Edits to a minibinder against a Bug family substrate binding protein

The target is a Bug family tripartite tricarboxylate transporter substrate binding protein from Pseudomonadota.

Target sequence: MTQTPNTLRRALTMAALAVLGLGTTLASHAQAWPTKPIRIVVGFAPGGTTDVLARLMAQNLTDTLGQTVVIDNKPGASGNIAAAEVARAAPDGYTFLIAPTSVETA

Starting binder, a 78-residue minibinder: SYEAIKREGIKEFAKEQVAMLKNAIRKANKGEGPGKEKFTKDEAEKLIKAYRKAAQKSFSQLFDMQMAKAEKAAKNHQ

Backbone model:
């Protein structure tokens, strides 16, 4: 005889709290990151090996995260223009840089 | 060997992408500007995991594409 009324009461209490909380607040903060498209800034021109890798990254991230990932090519100044773009972007978790070190030397 | 070179390249590329991402998350969480969103622990873990997986798969795909291209070029010079 191991069942106790407290277990049933706690289950009912948790269900009641969930119903009350979900009925009024669900629409306001239910979404986790990401909730909109992500931008990946690439410091190299379109068409190179680095750009191919960035596009593959975008495809594979989209598959995993469920949001579209777009590539923004910002070539110039050995990648400094891309780095500055990302540094100035809103720090909201939707703009990132690809580090093309290994691929760059191939 | 081919597989050893590929495995090492995958590891290095994924490591670099994750390191850069962790720095970006760190800067975002130190966020100085008004109205800026910070990453929760769960969001950061989700993002890091997704980046690592995507980097590994993407480098593997690129590596295979480059090897196939080199093999075709070698055949054309026979």
């Amino acid at each position: 005889m191991t069942q106790t009324p407290n277990t049933l009461r706690r289950a009912l209490t948790m269900a009641a709290l969930a119903v009350l909380g979900l009925g009024t607040t669900l629409a306001s903060h239910a979404q986790a990151w990401p909730t909109k498209p992500i931008r990946i800034v690439v410091g190299f021109a379109p068409g190179g090996t680095t750009d191919v890798l960035a596009r593959l990254m975008a495809q594979n991230l989209t598959d995993t995260l469920g949001q579209t990932v777009v590539i923004d090519n910002k070539p110039g100044a050995s990648g400094n223009i891309a780095a500055a773009e990302v540094a100035r972007a809103a720090p909201d978790g939707y703009t990132f840089l690809i580090a093309p070190t290994s691929v760059e030397t191939a | 060997s081919y597989e050893a070179i590929k495995r090492e390249g995958i590891k290095e590329f994924a490591k670099e992408q994750v390191a850069m991402l962790k720095n970006a998350i760190r800067k975002a969480n130190k966020g100085e500007g008004p109205g800026k969103e910070k990453f929760t622990k769960d969001e950061a873990e989700k993002l890091i995991k997704a980046y690592r997986k995507a980097a590994q798969k993407s480098f593997s795909q690129l590596f295979d594409m480059q090897m196939a291209k080199a093999e075709k070029a070698a055949k054309n010079h026979q």

All structures and binding effects described here come from computation, and none has been measured.

With K36I and S58Y, the interface is likely far worse than that of the parent sequence, meaning the best design so far. The binder's Lys36, in a loop, has no steady contact, but Ser58 in helix 2 hydrogen-bonds to the target's Asn60 and the backbone of Leu56 and Met57. The variant has no reliable pose, perhaps because tyrosine cannot fit where serine sits so close to the backbone.

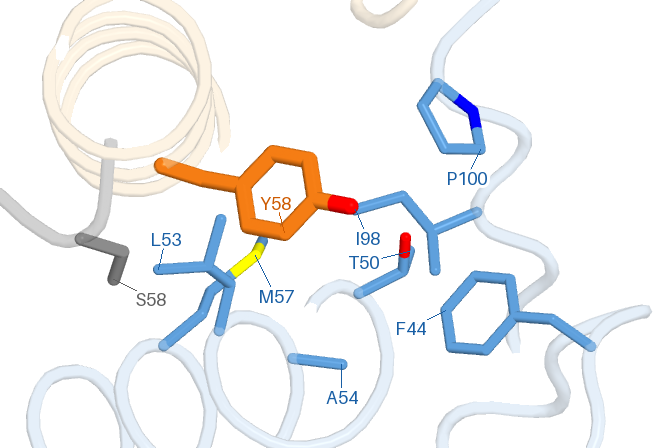
S58Y near the target's Leu53 and Met57, with the old side chain gray, the new one orange and target residues blue. Dashes in these pictures mark polar contacts in a single prediction; only those that persist from model to model count as bonds in the text.

The F13L and A54Q variant is predicted to bind far worse. The binder's Phe13, in helix 1, lies against the target's Leu53 and Met57, and Ala54, in helix 2, against Asn60 and Leu61. No convincing complex emerges; either a smaller hydrophobic group or a crowded glutamine could be responsible.

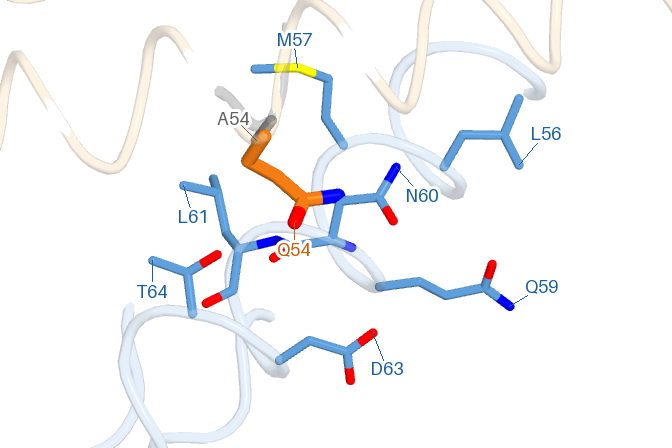
A54Q on the earlier pose, near the target's Asn60 and Leu61.

Following A24V and L62V, modelled binding is essentially unchanged. The binder's Val24 rests on the target's Phe96, which alanine only grazes. In helix 2, Val62 keeps the target's Val52 and Leu53 but loses Thr49, which the binder's Gln66 picks up. These small shifts may cancel.

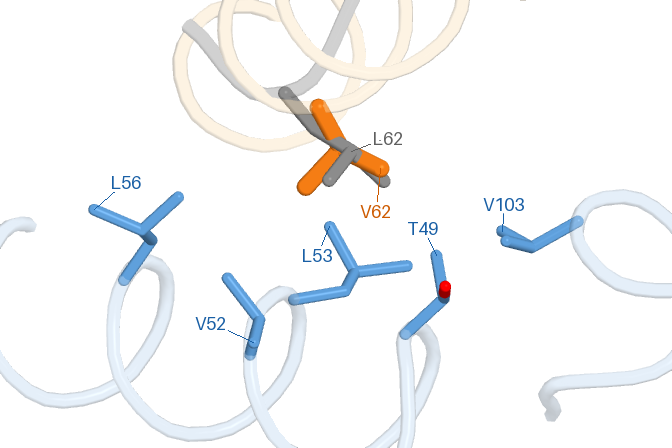
L62V beside the target's Thr49, Val52 and Leu53.

With M20I and F39L, the interface is likely on a par with the parent's. The binder's Ile20 meets the target's Ala99 more lightly than methionine does. In the loop, Leu39 trades the target's Trp33 and Gly93 for Phe96, which the binder's Leu21 releases. New contacts from the binder's Pro34 and Glu37 may compensate.

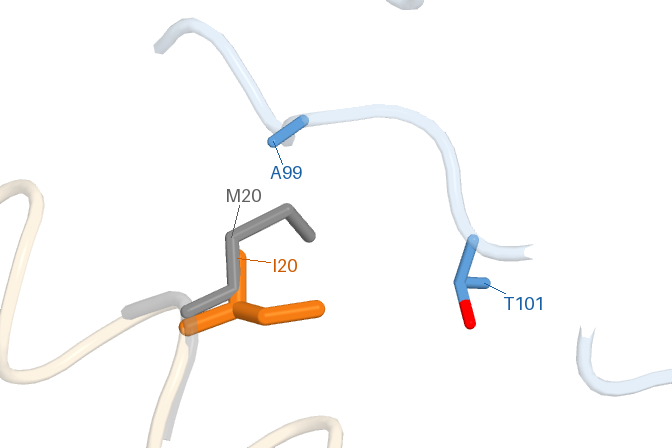
M20I near the target's Ala99 and Thr101, with the old binder laid onto the new pose.

The L62Q and M65P variant is expected to bind worse. The binder's Leu62 covers the target's Thr49, Val52 and Leu53, while Met65 only brushes Val52 and Leu56. The new pose is uncertain. Glutamine is a polar partner for this mostly hydrophobic patch, and proline may disrupt helix 2.

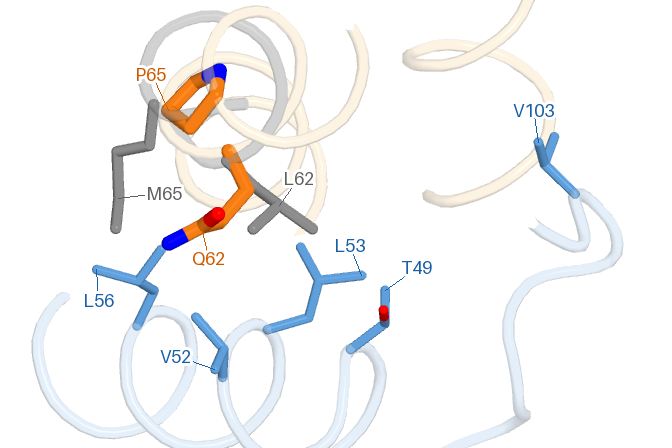
L62Q and M65P near the target's Val52, Leu53 and Leu56.

Following L47V and Y51W, the complex shows improved predicted binding. The binder's Trp51 keeps tyrosine's contacts with the target's Met57 and Leu61 and also reaches Phe96, which position 47 gives up while retaining Trp33. The larger ring plausibly fills space that valine leaves, though neither edit is tested alone. Both enter the parent sequence.

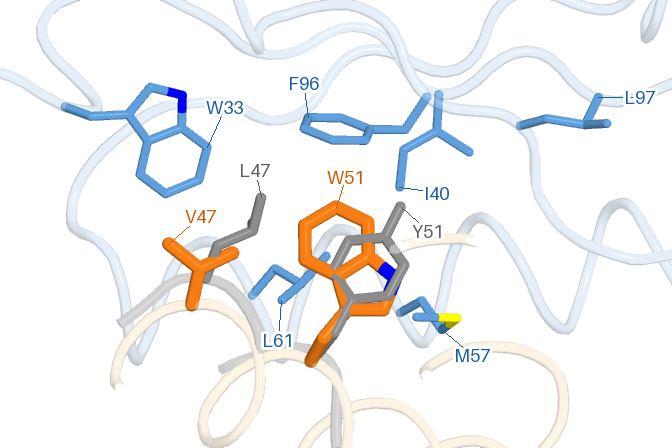
Y51W and L47V among the target's Trp33, Met57, Leu61 and Phe96.

With W51Y and Q61W, the interface is likely far worse than the parent's. The edits remove the binder's large ring at 51, along with Gln61, which touches the target's Leu56 and hydrogen-bonds to Asn60. Either loss could matter, and there is no dependable pose to tell them apart.

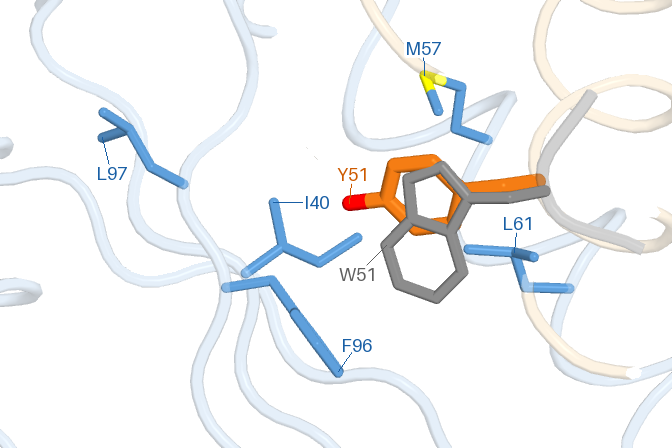
W51Y near the target's Met57, Leu61 and Phe96.

The E16D and M20Y variant is predicted to bind about as well as the parent. The binder's shorter Asp16 loses glutamate's hydrogen bond to the target's Thr101, while Tyr20 covers Leu97 and Ala99 as methionine does. This stretch of helix 1 seems tolerant.

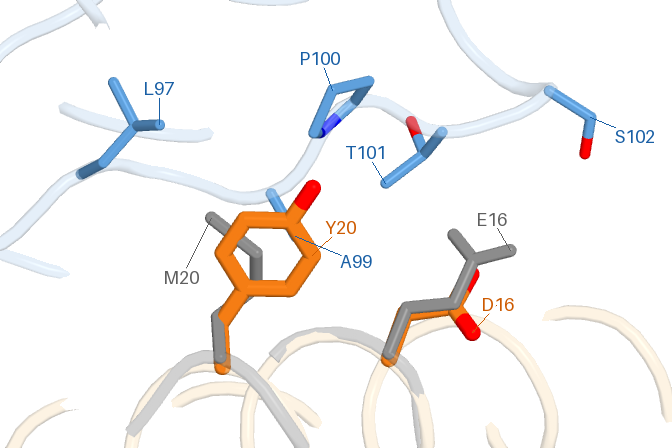
M20Y and E16D near the target's Leu97, Ala99 and Thr101.

Following S58W and Q66H, computed binding is severely impaired, and the binder's placement is uncertain. Its Gln66 only skims the target's Thr49, so suspicion falls on losing Ser58 and its hydrogen bonds. As with tyrosine, a large ring probably lacks room against the target helix.

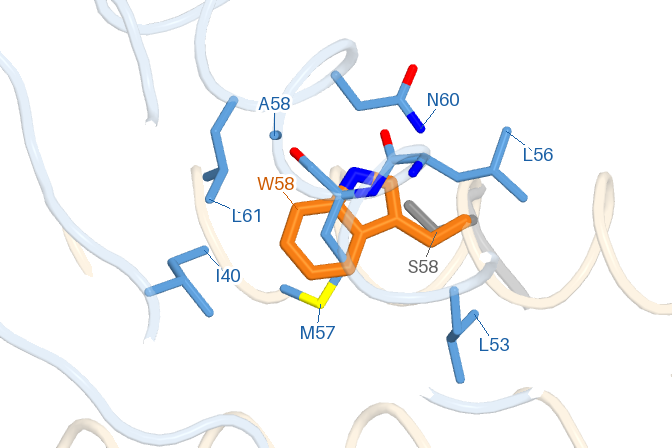
S58W on the earlier pose, near the target's Leu56, Met57 and Asn60.

With F39Y and M65N, the interface is likely worse than the parent's. The binder's Tyr39 gains a hydrogen bond to the backbone of the target's Gly93 but leaves Trp33, and Asn65 loses methionine's faint contacts. The new bond may not repay the lost hydrophobic packing.

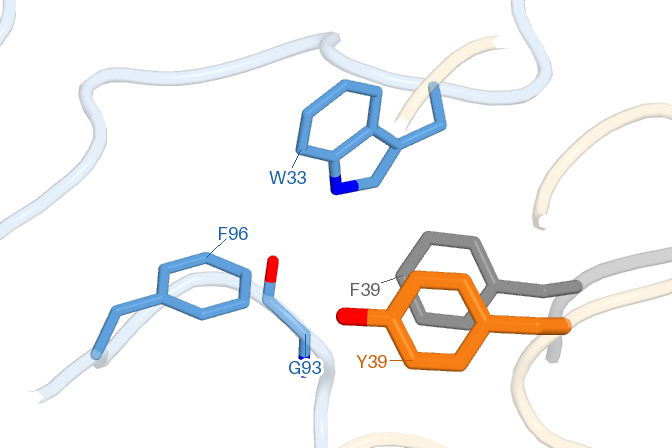
F39Y beside the target's Trp33, Gly93 and Phe96.

The L21A and K27R variant is predicted to bind far better. In helix 1, the binder's Ala21 largely withdraws from the target's Phe96, while Arg27 reaches Ala87, where lysine has no steady partner. The binder's Gln17 also gains the target's Met57, and Lys46 gains Trp33, although two other contacts lapse. Trimming leucine may let the helices settle differently, but the contacts do not fully explain so large a gain. Both edits join the parent sequence.

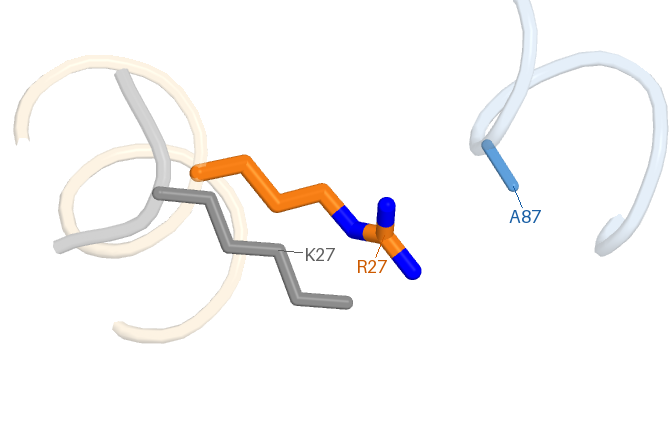
K27R beside the target's Ala87.

Following A55Y and K57S, modelled binding is greatly impaired. The binder's Tyr55 presses on the target's Leu53 and Met57, while Ser57 keeps little of lysine's contact with Asn60. The binder's Phe13 loses both Leu53 and Met57, and Gln17 loses Met57, suggesting that tyrosine displaces helix 1 from this patch.

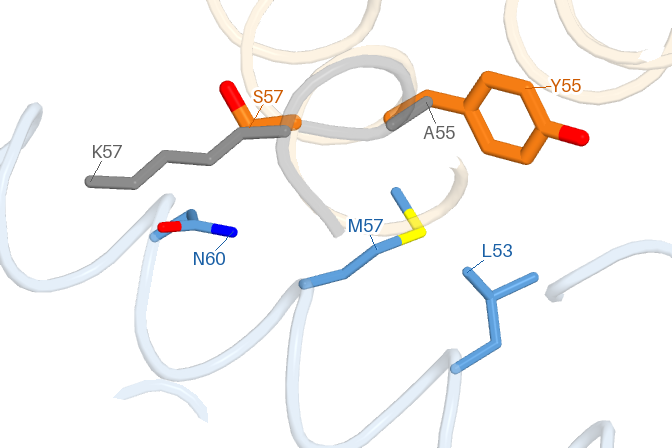
A55Y and K57S near the target's Leu53, Met57 and Asn60.

With K46T and K57T, the interface is likely about equal to the parent's. The binder's Thr46 loses lysine's hydrogen bond to the backbone of the target's Trp33, while Thr57 still rests on Asn60. Neither lysine appears essential.

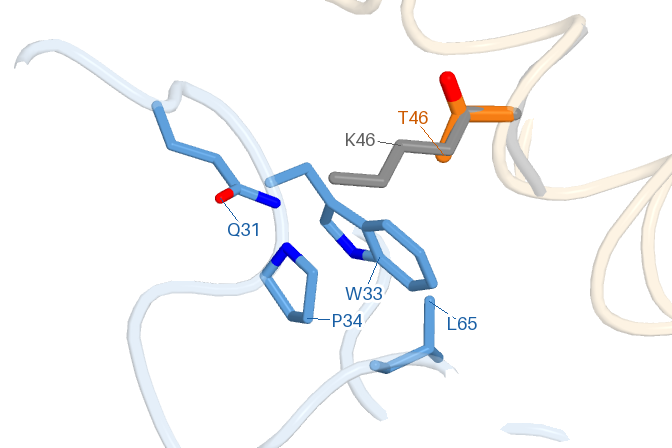
K46T near the target's Trp33 and Pro34.

The Q17L and F39V variant is expected to bind far worse. The binder's Leu17 touches the target's Met57 and Ile98 but cannot make glutamine's hydrogen bond to the Ala99 backbone. Val39 keeps the target's Trp33 but loses Gly93, and the binder's Arg27 and Lys46 lose their contacts too. Either edit could be loosening the fit.

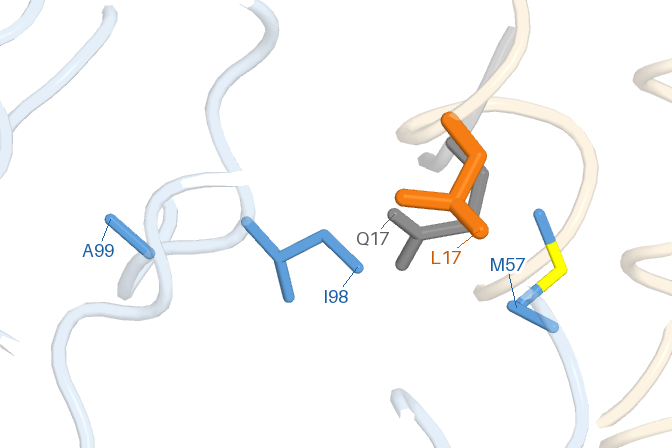
Q17L near the target's Met57, Ile98 and Ala99.

Following V47I and A55K, predicted binding is heavily impaired, with no trustworthy pose. In the current parent, the binder's Val47 meets the target's Trp33 and Phe96, and Ala55 lies just off Met57. Isoleucine adds only one carbon, so the long, charged lysine beside a hydrophobic patch seems the likelier cause.

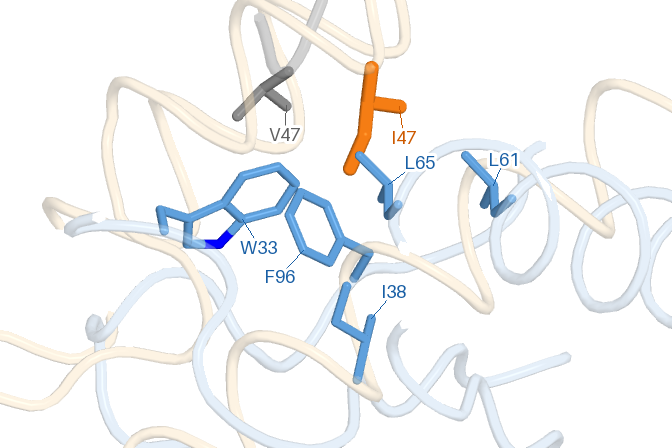
V47I on the earlier pose, near the target's Trp33 and Phe96.

With F13W and A24G, the interface is likely comparable to the parent's. The binder's Trp13 keeps the target's Leu53 and Met57 and adds Ile98 and Thr101. Gly24 retreats from the target's Phe96, and the binder's Ser58 loses its hydrogen bonds to Met57 and Asn60, perhaps offsetting the broader ring.

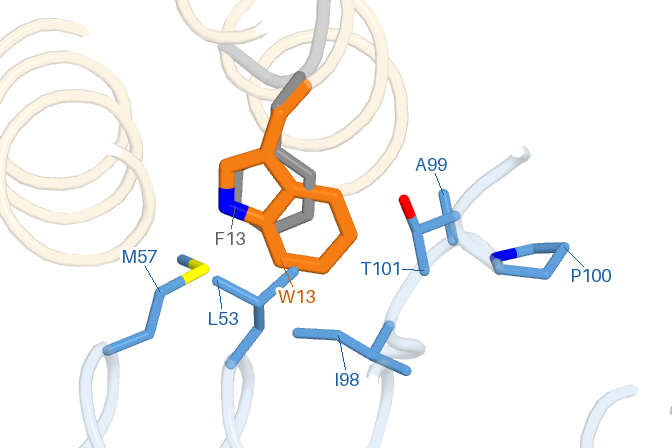
F13W among the target's Leu53, Met57, Ile98 and Thr101.

The V47L and W51Y variant is predicted to bind far worse. The binder's Leu47 keeps the target's Trp33 and Phe96, while Tyr51 keeps Leu61 and Phe96 but trades Trp33 for Met57. These modest changes hardly explain the drop, but undoing the earlier pair supports the value of valine and tryptophan together.

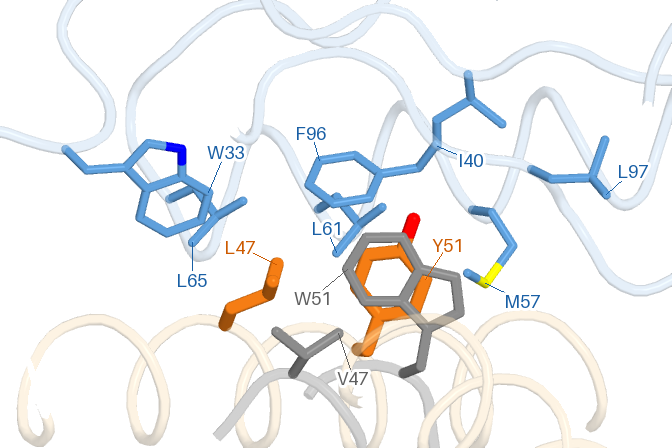
W51Y and V47L among the target's Trp33, Leu61 and Phe96.

Following F39Y and A55K, computed binding is sharply impaired, and no credible pose is found. The edits replace the binder's Phe39, which lies on the target's Trp33 and Gly93, and Ala55, beside Met57. Both have appeared in other unfavorable pairs, so both remain suspect.

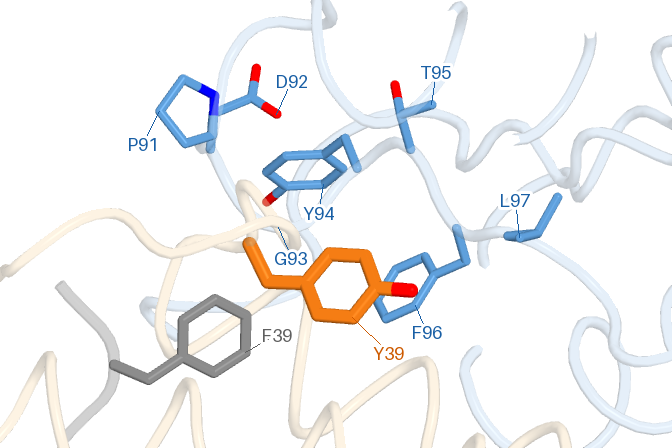
F39Y on the earlier pose, near the target's Gly93 and Phe96.

The best design overall carries L21A, K27R, L47V and Y51W. It is predicted to bind far better than the starting binder, with a confidently modelled interface.

Final sequence: SYEAIKREGIKEFAKEQVAMAKNAIRRANKGEGPGKEKFTKDEAEKVIKAWRKAAQKSFSQLFDMQMAKAEKAAKNHQ

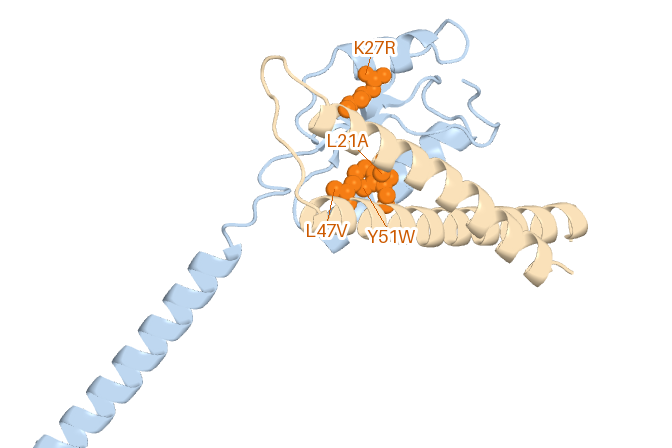
The whole final complex, with the target pale blue, the binder pale orange and side chains that differ from the start as orange spheres.

The predictions favor a binder that covers the target's Trp33, Leu61 and Phe96 with hydrophobic side chains: Val47 paired with Trp51, and phenylalanine, or perhaps leucine, at 39. They also favor Ala21 together with Arg27, which reaches the target's Ala87. The target's Leu53 and Met57 suit an aromatic residue at binder position 13, with leucine or valine nearby at 62. Polar contacts worth keeping run from the binder's Gln17 to the target's Ala99 backbone, and from Ser58 and Gln61 to the helix around the target's Asn60.

Binder positions 16, 20, 24 and 46 appear flexible. The predictions argue against bulk at 55 and 58, and more tentatively against glutamine at 54 or 62, tyrosine or valine at 39, and proline in helix 2. Because every edit comes paired with another, each single-position preference remains an inference.